Recognition of a Roadblock/LAMTOR2 Domain by a Nanobody

A surface that mixes charged and nonpolar groups poses a double problem: a partner must cover the greasy parts without depriving the polar ones of hydrogen bonds. The site studied here, on a Roadblock/LAMTOR2 domain-containing protein from Actinomycetota, was such a surface, built from helix, strand and loop. All structures and all verdicts on binding came from computation, not measurement.

Target sequence: MLCSVMDAQQALADLTEISSQIQAAVIFDAKGKVTGSTLADPARAAGLVETASELLSAAEGLKSGNSELTQLEVATGEGSVFVVRDGATSILATTGSNPTVGLVFYDLKSALRSIKAKPTPARKPAARKKTAAASKKKTAARKPTTRKKPDAP

Starting nanobody: QVQLVESGGGLVQAGGSLRLACIASGRTEDLYISAWFRQAPGKEREFVAAISNSIDLTYYGESVKGRFTISRDNAKNTVYLQMNRLKPEDTAVYFCAALDPRYFFSYSEGEKYFWGQGTQVTVSS

This is the structural model for those sequences.
Amino acid sequence: MLCSVMDAQQALADLTEISSQIQAAVIFDAKGKVTGSTLADPARAAGLVETASELLSAAEGLKSGNSELTQLEVATGEGSVFVVRDGATSILATTGSNPTVGLVFYDLKSALRSIKAKPTPARKPAARKKTAAASKKKTAARKPTTRKKPDAP
Amino acid sequence: QVQLVESGGGLVQAGGSLRLACIASGRTEDLYISAWFRQAPGKEREFVAAISNSIDLTYYGESVKGRFTISRDNAKNTVYLQMNRLKPEDTAVYFCAALDPRYFFSYSEGEKYFWGQGTQVTVSS
């Protein structure tokens, strides 16, 4: 499932409404391509992603076993950089000094989850019924199970 | 500590092409992103294109996408902007910019860049 640019921008809009600590946030894919940003300046968004990619690369040398690195935070005297990775999609955010680290991670993970939970507008084919709606089937051999509504936020 | 010098501007007919160059000198090893901005008379400076230093990704403003190409020659510390199918609305002073790593947490637009002096591009109809 591909993350759409529209879904990423909406997730960032929601993120900035709920978080007072996040100063800039950028969503990017596995190749480092920006798919959403709170920054009007695309060159700056790209710069933050390049920094995040360098941090992730350095940290990958520290993981052990088959564990995949999923998050990191780097604190400096001027602020912190947070990176959360969920599959092929990552989000970075910057904060000022002394952020509430657990809350920032929670908000970033929630933003990523909202992107993955919103299906791309692909046809939900009625013909591909795993738990099909009450399809008008003619025989009584079918057991329809239909999910009425997708999850809301 | 970084100086940027643009060249290649001039007068061209609509539909024509120009190639801008930006030569960087000084401490260029700290630069992560190189970019082009432009400013038309009476308008604010707007983003044109950017190229990342290490992963060869490029970014374009919507009004130039498909017509302009940014590229880099690392041996010459030079960033190029190839401008094709130029339109009168492309008339502007074009500025080369490089992202200043000291301002990673700064959110003021002007303070984040080293800037060149600008080169005039005029597209006649």
């Amino acid at each position: 499932m591909l993350c759409s640019v529209m879904d990423a921008q909406q997730a960032l809009a929601d993120l900035t409404e709920i978080s007072s600590q996040i100063q800039a946030a950028v969503i990017f894919d596995a190749k480092g391509k920006v798919t959403g940003s709170t920054l009007a300046d695309p060159a700056r968004a790209a710069g933050l992603v390049e920094t995040a990619s360098e941090l992730l690369s350095a940290a990958e040398g520290l993981k052990s076993g088959n564990s995949e690195l999923t998050q990191l935070e780097v604190a400096t005297g001027e602020g912190s950089v947070f990176v959360v990775r969920d599959g092929a999609t990552s989000i970075l955010a910057t904060t000022g000094s002394n952020p509430t680290v657990g809350l920032v991670f929670y908000d970033l993970k929630s933003a990523l989850r909202s992107i993955k939970a919103k299906p791309t507008p692909a046809r939900k084919p009625a013909a591909r019924k795993k738990t099909a709606a009450a399809s008008k089937k003619k025989t009584a051999a079918r057991k329809p199970t239909t999910r009425k509504k997708p999850d809301a936020p | 500590q970084v100086q940027l010098v643009e060249s290649g501007g001039g007068l061209v007919q609509a539909g024509g092409s120009l190639r801008l160059a930006c030569i960087a000198s000084g401490r260029t090893e700290d630069l992560y992103i190189s970019a082009w901005f432009r400013q038309a008379p009476g308008k604010e400076r707007e983003f044109v294109a950017a190229i990342s230093n290490s992963i060869d990704l490029t970014y374009y403003g919507e009004s130039v996408k498909g017509r302009f190409t940014i590229s880099r020659d690392n041996a010459k510390n030079t960033v190029y902007l190839q401008m094709n199918r130029l339109k009168p609305e492309d008339t502007a002073v074009y500025f080369c910019a490089a992202l200043d790593p000291r301002y990673f947490f700064s959110y003021s637009e002007g303070e984040k860049y080293f800037w060149g002096q600008g080169t005039q591009v005029t597209v006649s109809s």

Residues were numbered sequentially along each chain, not by an antibody scheme. Each trial mutated the template, the best binder so far, and was compared with it.

Trial 1. Y107F removed the hydroxyl from the binder's Tyr107, a CDR3 residue that lay against target Arg44 and hydrogen-bonded to Thr94. With this mutation, the binder was predicted to grip the target about as well as before. Phenylalanine still packed on Thr94, suggesting that the hydrogen bond was dispensable in this setting. The template stayed unchanged.

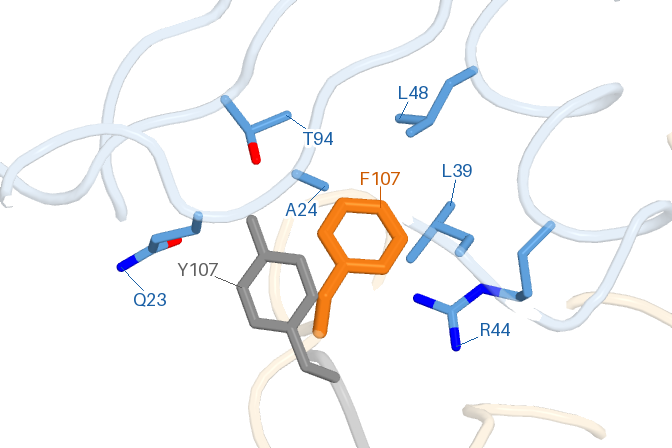
Y107F near target Arg44 and Thr94, with the old side chain gray, the new one orange and target residues blue. Dashes in these pictures mark polar contacts in a single prediction; only those that persist from model to model count as bonds in the text.

Trial 2. T58W replaced the binder's Thr58, a CDR2 residue without lasting target contact. The binder bearing tryptophan was predicted to stick less well than the template and was dropped. It could not be placed reliably on the target, so the contacts offered no explanation.

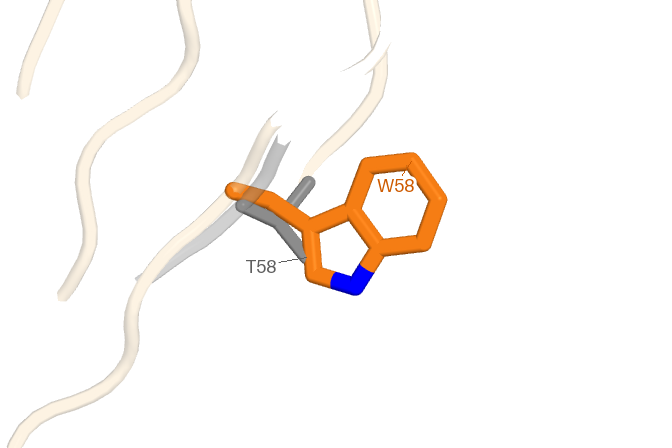
T58W laid onto the earlier design's pose, with no target residue close enough to draw.

Trial 3. P101L changed the binder's Pro101, in CDR3, which likewise had no regular partner. Interaction was predicted to be strongly favored, and this variant became the template. Leucine only grazed target Thr51. Elsewhere, binder Tyr32 and Ser52 settled against target Gly47 and Glu50, respectively, and binder Ser54 gained a hydrogen bond to target Glu54, although binder Tyr107 left target Arg44. Removing proline's backbone constraint may have let the loops seat better.

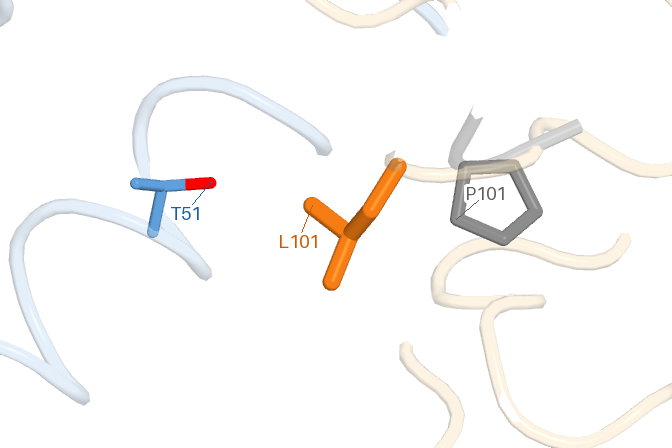
P101L beside target Thr51.

Trial 4. I55R, S108R and K112N were introduced together. The binder's Ile55, in CDR2, had rested on target Glu50, while its CDR3 residues Ser108 and Lys112 had no persistent contacts in this template. Predicted affinity improved, and all three mutations were carried forward. Arg55 packed on target Ser53, Arg108 found no steady partner, and Asn112 hydrogen-bonded to target Arg44. Binder Ser52 also gained a hydrogen bond to target Glu50. A neutral amide plausibly suited the positive Arg44 better than lysine had, but the credit could not be apportioned.

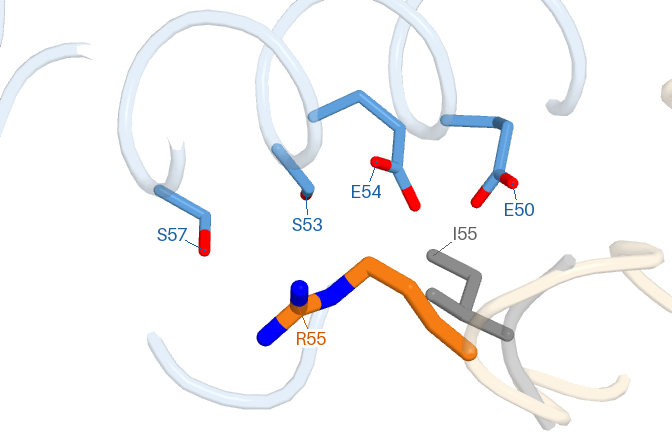
I55R near target Glu50, Ser53, Glu54 and Ser57.

Trial 5. S52T and L57N, in CDR2, accompanied Y107F. The binder's Ser52 had hydrogen-bonded to target Glu50, its Leu57 had brushed target Lys31, Gly32, Val49 and Ser53, and its Tyr107 had met target Ala24 and Thr94. The modelled interaction was severely undermined, and the set was discarded. Thr52 touched Glu50 without the hydrogen bond, Asn57 scarcely reached that glutamate, and Phe107 packed more widely but could not hydrogen-bond to Thr94. Since Y107F alone had been tolerated earlier, suspicion fell on the CDR2 mutations, though the template had since changed.

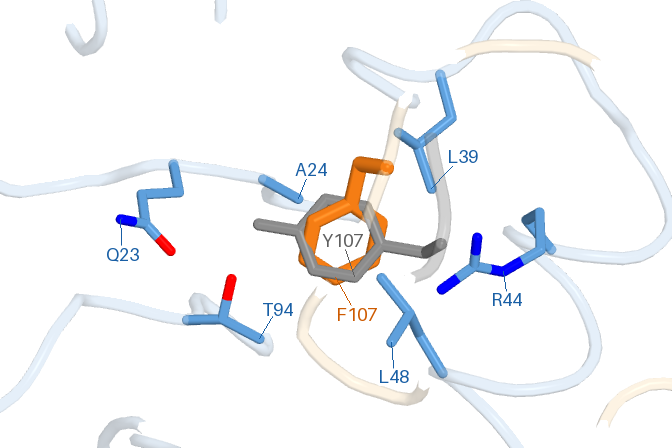
Y107F among target Ala24, Leu39, Arg44, Leu48 and Thr94.

Trial 6. S52T and Y107F were combined with F104A. The binder's Ser52 and Tyr107 had hydrogen-bonded to target Glu50 and Thr94, respectively, while its CDR3 Phe104 spanned target Leu48 and Thr51 on a helix and Val81 and Thr94 on strands. The combination was computed to be highly unfavorable and was rejected. Both hydrogen bonds disappeared, and Ala104 reached only Thr51. Lost nonpolar packing probably contributed, but no mutation was isolated.

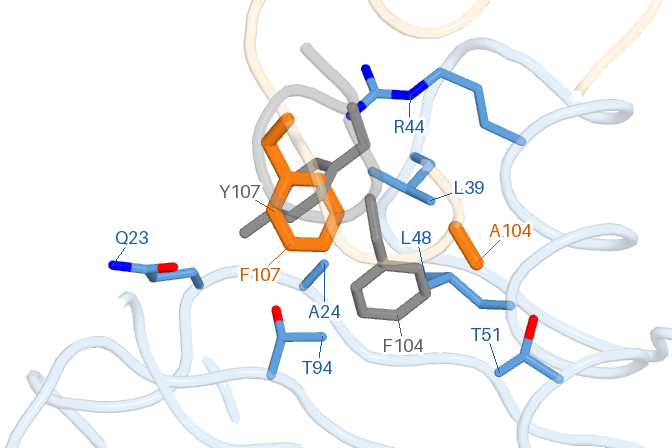
Y107F and F104A near target Ala24, Leu48, Thr51 and Thr94.

Trial 7. F104V alone altered the binder's ring that bridged target Leu48, Thr51, Val81 and Thr94. With valine, the binder was predicted to grip far worse, and the template stood. Val104 kept the helical partners but lost Val81 and Thr94. Nonpolar character was apparently insufficient without the reach to meet the strands.

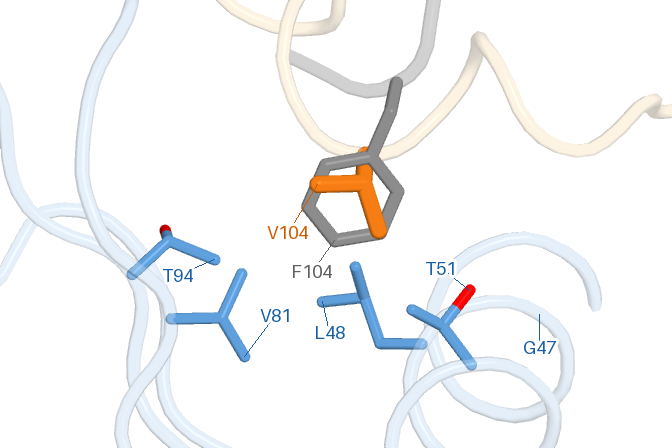
F104V facing target Leu48, Thr51, Val81 and Thr94.

Trial 8. F105I replaced the binder's neighboring CDR3 ring, which covered target Thr76, Glu78, Gly79, Ser80, Val81 and Thr94. The binder bearing isoleucine was expected to stick much more weakly and was not kept. Ile105 merely skimmed Gly79 and Val81, and the pose shifted. Binder Arg55 gained a salt bridge to target Glu50, but binder Ser54 lost hydrogen bonds to target Glu50 and Glu54. A flat ring probably fitted this glycine-containing stretch better than a branched chain.

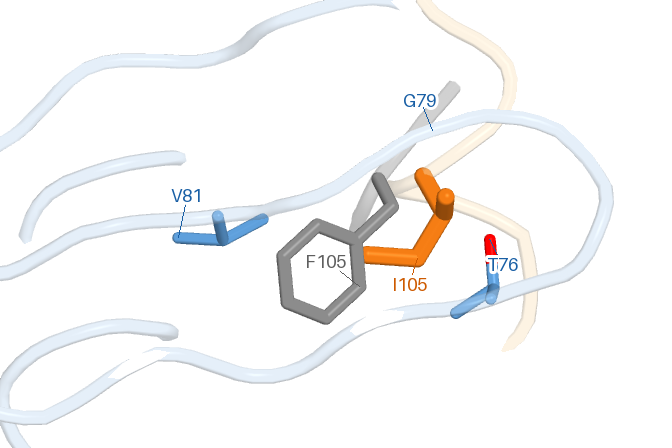
F105I near target Thr76, Gly79 and Val81, with the old binder laid onto the new pose.

Trial 9. F105P put proline in place of the same binder phenylalanine, which spread across the target's strands and Glu78. Interaction was predicted to be disfavored, and the template was retained. Pro105 made only glancing contact with target Thr76, Gly79 and Val81, again suggesting a need for a broad aromatic face. The contacts did not explain why proline cost less than isoleucine.

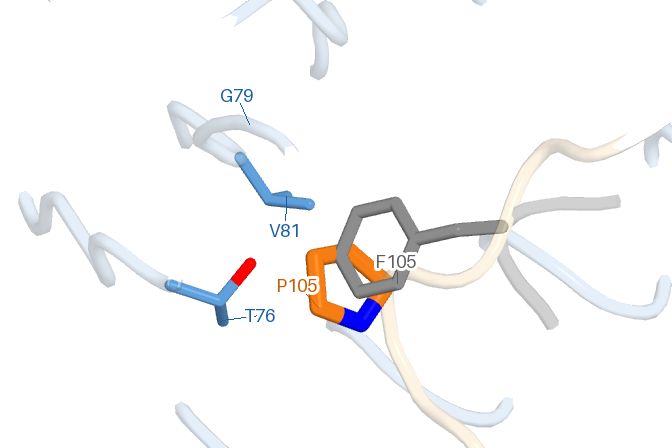
F105P near target Thr76, Gly79 and Val81, with the old binder laid onto the new pose.

Trial 10. S52T, L57N and F104A jointly changed the binder's serine at target Glu50, its leucine near target Lys31 and Gly32, and its ring between the target's helix and strands. Predicted affinity fell sharply, and none was adopted. Asn57 hydrogen-bonded to the backbone of Lys31 and Gly32, but Thr52 lacked the bond to Glu50 and Ala104 touched only target Thr51. The new polar contacts apparently could not repay the losses.

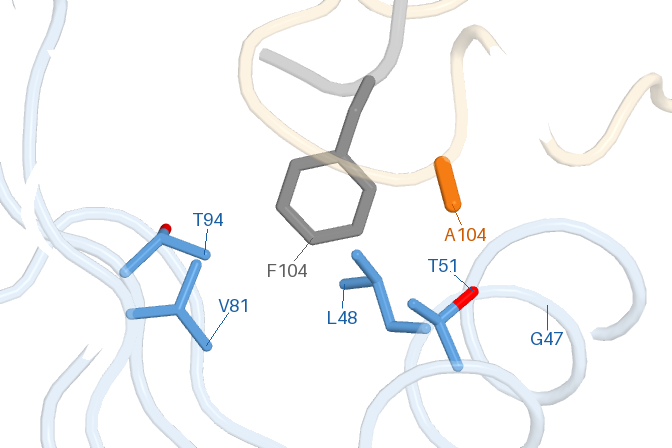
F104A facing target Leu48, Thr51, Val81 and Thr94.

Trial 11. Y113P replaced the binder's CDR3 Tyr113, which hydrogen-bonded to target Asp41 and lay against Asp41, Ala43 and Arg44. The computed interaction was greatly weakened, so tyrosine stayed. No dependable pose emerged. Proline offered neither an aromatic face nor a hydrogen-bond donor, and might also have distorted the loop.

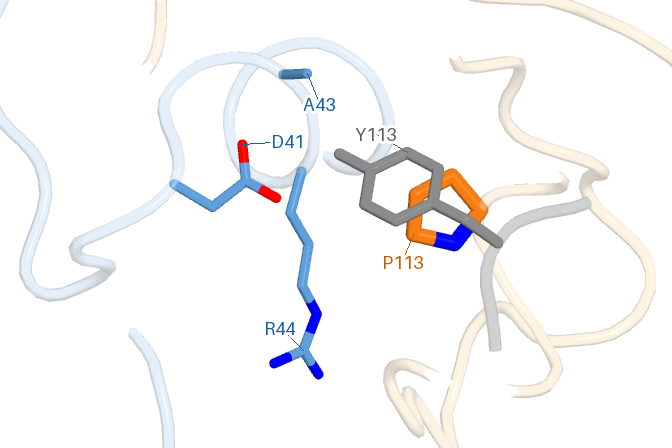
Y113P near target Asp41, Ala43 and Arg44.

Trial 12. L57T, F104L and G110I came together. The binder's Leu57 had lightly touched target residues including Lys31 and Gly32, its Phe104 had joined the target's helix and strands, and its CDR3 Gly110 had just reached target Arg44. The set was predicted to be very unfavorable and was abandoned. Thr57 and Ile110 held no steady contacts, while Leu104 kept only target Leu48 and Thr51. This echoed valine's short reach, although the other mutations might have shared the blame.

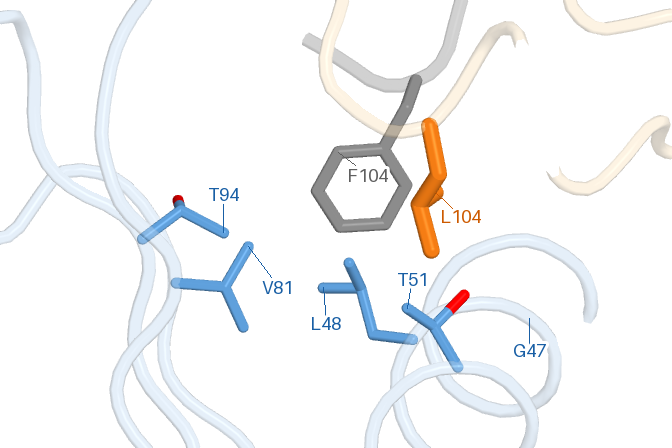
F104L facing target Leu48, Thr51, Val81 and Thr94.

Trial 13. Y107I exchanged the binder's tyrosine, which packed on target Ala24 and hydrogen-bonded to Thr94, for an aliphatic residue. The binder was predicted to grip less well, and the template remained. Ile107 only brushed target Arg44, and binder Ser52 lost its hydrogen bond to target Glu50. Read alongside trial 1, this suggested that the ring mattered more than its hydroxyl.

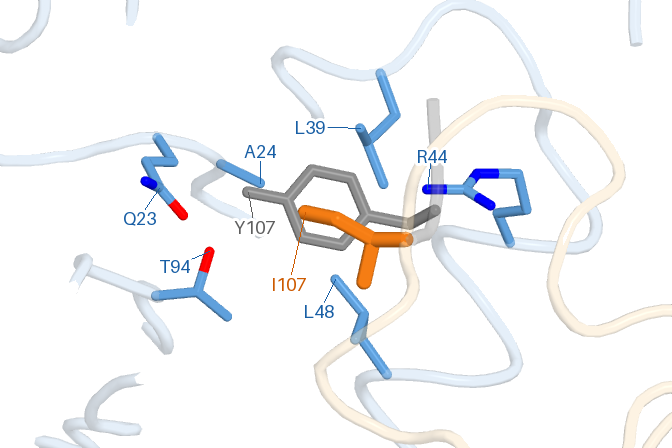
Y107I near target Ala24, Arg44 and Thr94.

Trial 14. N112L removed the binder's amide that hydrogen-bonded to target Arg44. The binder bearing leucine was expected to stick far worse than the template and was set aside. Leu112 packed on Arg44, while binder Ser54 lost hydrogen bonds to target Glu50 and Glu54. Despite its similar size, leucine could not accept a hydrogen bond from arginine, a likely reason for the decline.

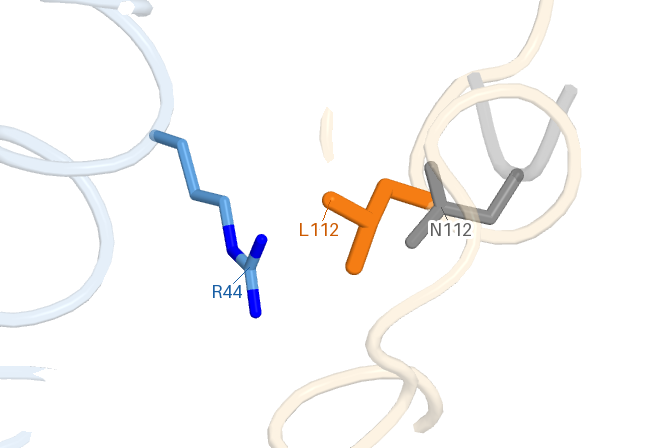
N112L beside target Arg44.

Trial 15. F104G removed the binder's entire side chain from among target Leu48, Thr51, Val81 and Thr94. Interaction was predicted to be disfavored, and phenylalanine was kept. Gly104 hardly touched target Arg44 and Leu48, consistent with a need for the ring. Yet glycine cost less than valine, which the contacts left unexplained, so the penalty did not simply follow size.

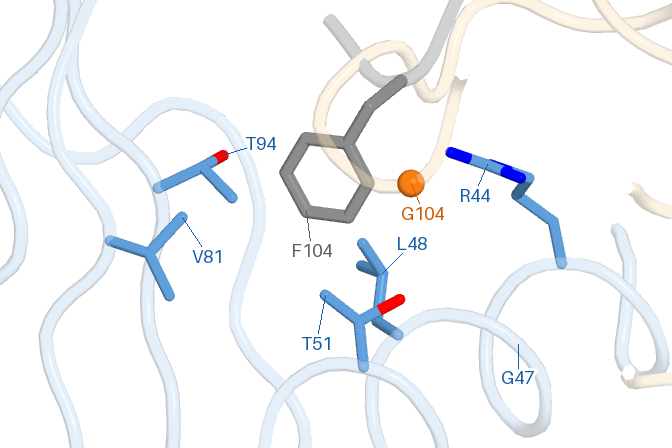
F104G near target Arg44, Leu48, Thr51, Val81 and Thr94.

The best design was the template from trial 4, carrying I55R, P101L, S108R and K112N. It was predicted to bind far better than the starting nanobody, with moderate confidence in the modelled interface.

Final nanobody: QVQLVESGGGLVQAGGSLRLACIASGRTEDLYISAWFRQAPGKEREFVAAISNSRDLTYYGESVKGRFTISRDNAKNTVYLQMNRLKPEDTAVYFCAALDLRYFFSYREGENYFWGQGTQVTVSS

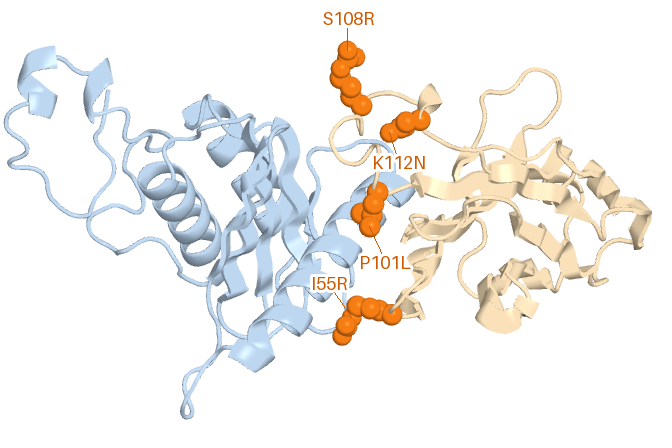
The final complex, with the target pale blue, the binder pale orange and side chains differing from the start as orange spheres.

The predictions favored a binder with an aromatic core in CDR3: Phe104 bridging the target's helix and strands, Phe105 covering target Gly79 and its neighbors, a ring at 107 near target Thr94, and Tyr113 at target Asp41. Around that core, they favored leucine over proline at binder position 101 and a hydrogen-bond acceptor at 112, facing target Arg44. The binder's Ser52 and Ser54 supplied small hydroxyl side chains to the target's acidic Glu50 and Glu54 region, although neither was tested alone, and Arg55 and Arg108 were supported only as part of a group. The changes to avoid, by prediction, were nonaromatic replacements for the core rings, leucine at 112, tryptophan at 58, and the tested combinations containing threonine at 52.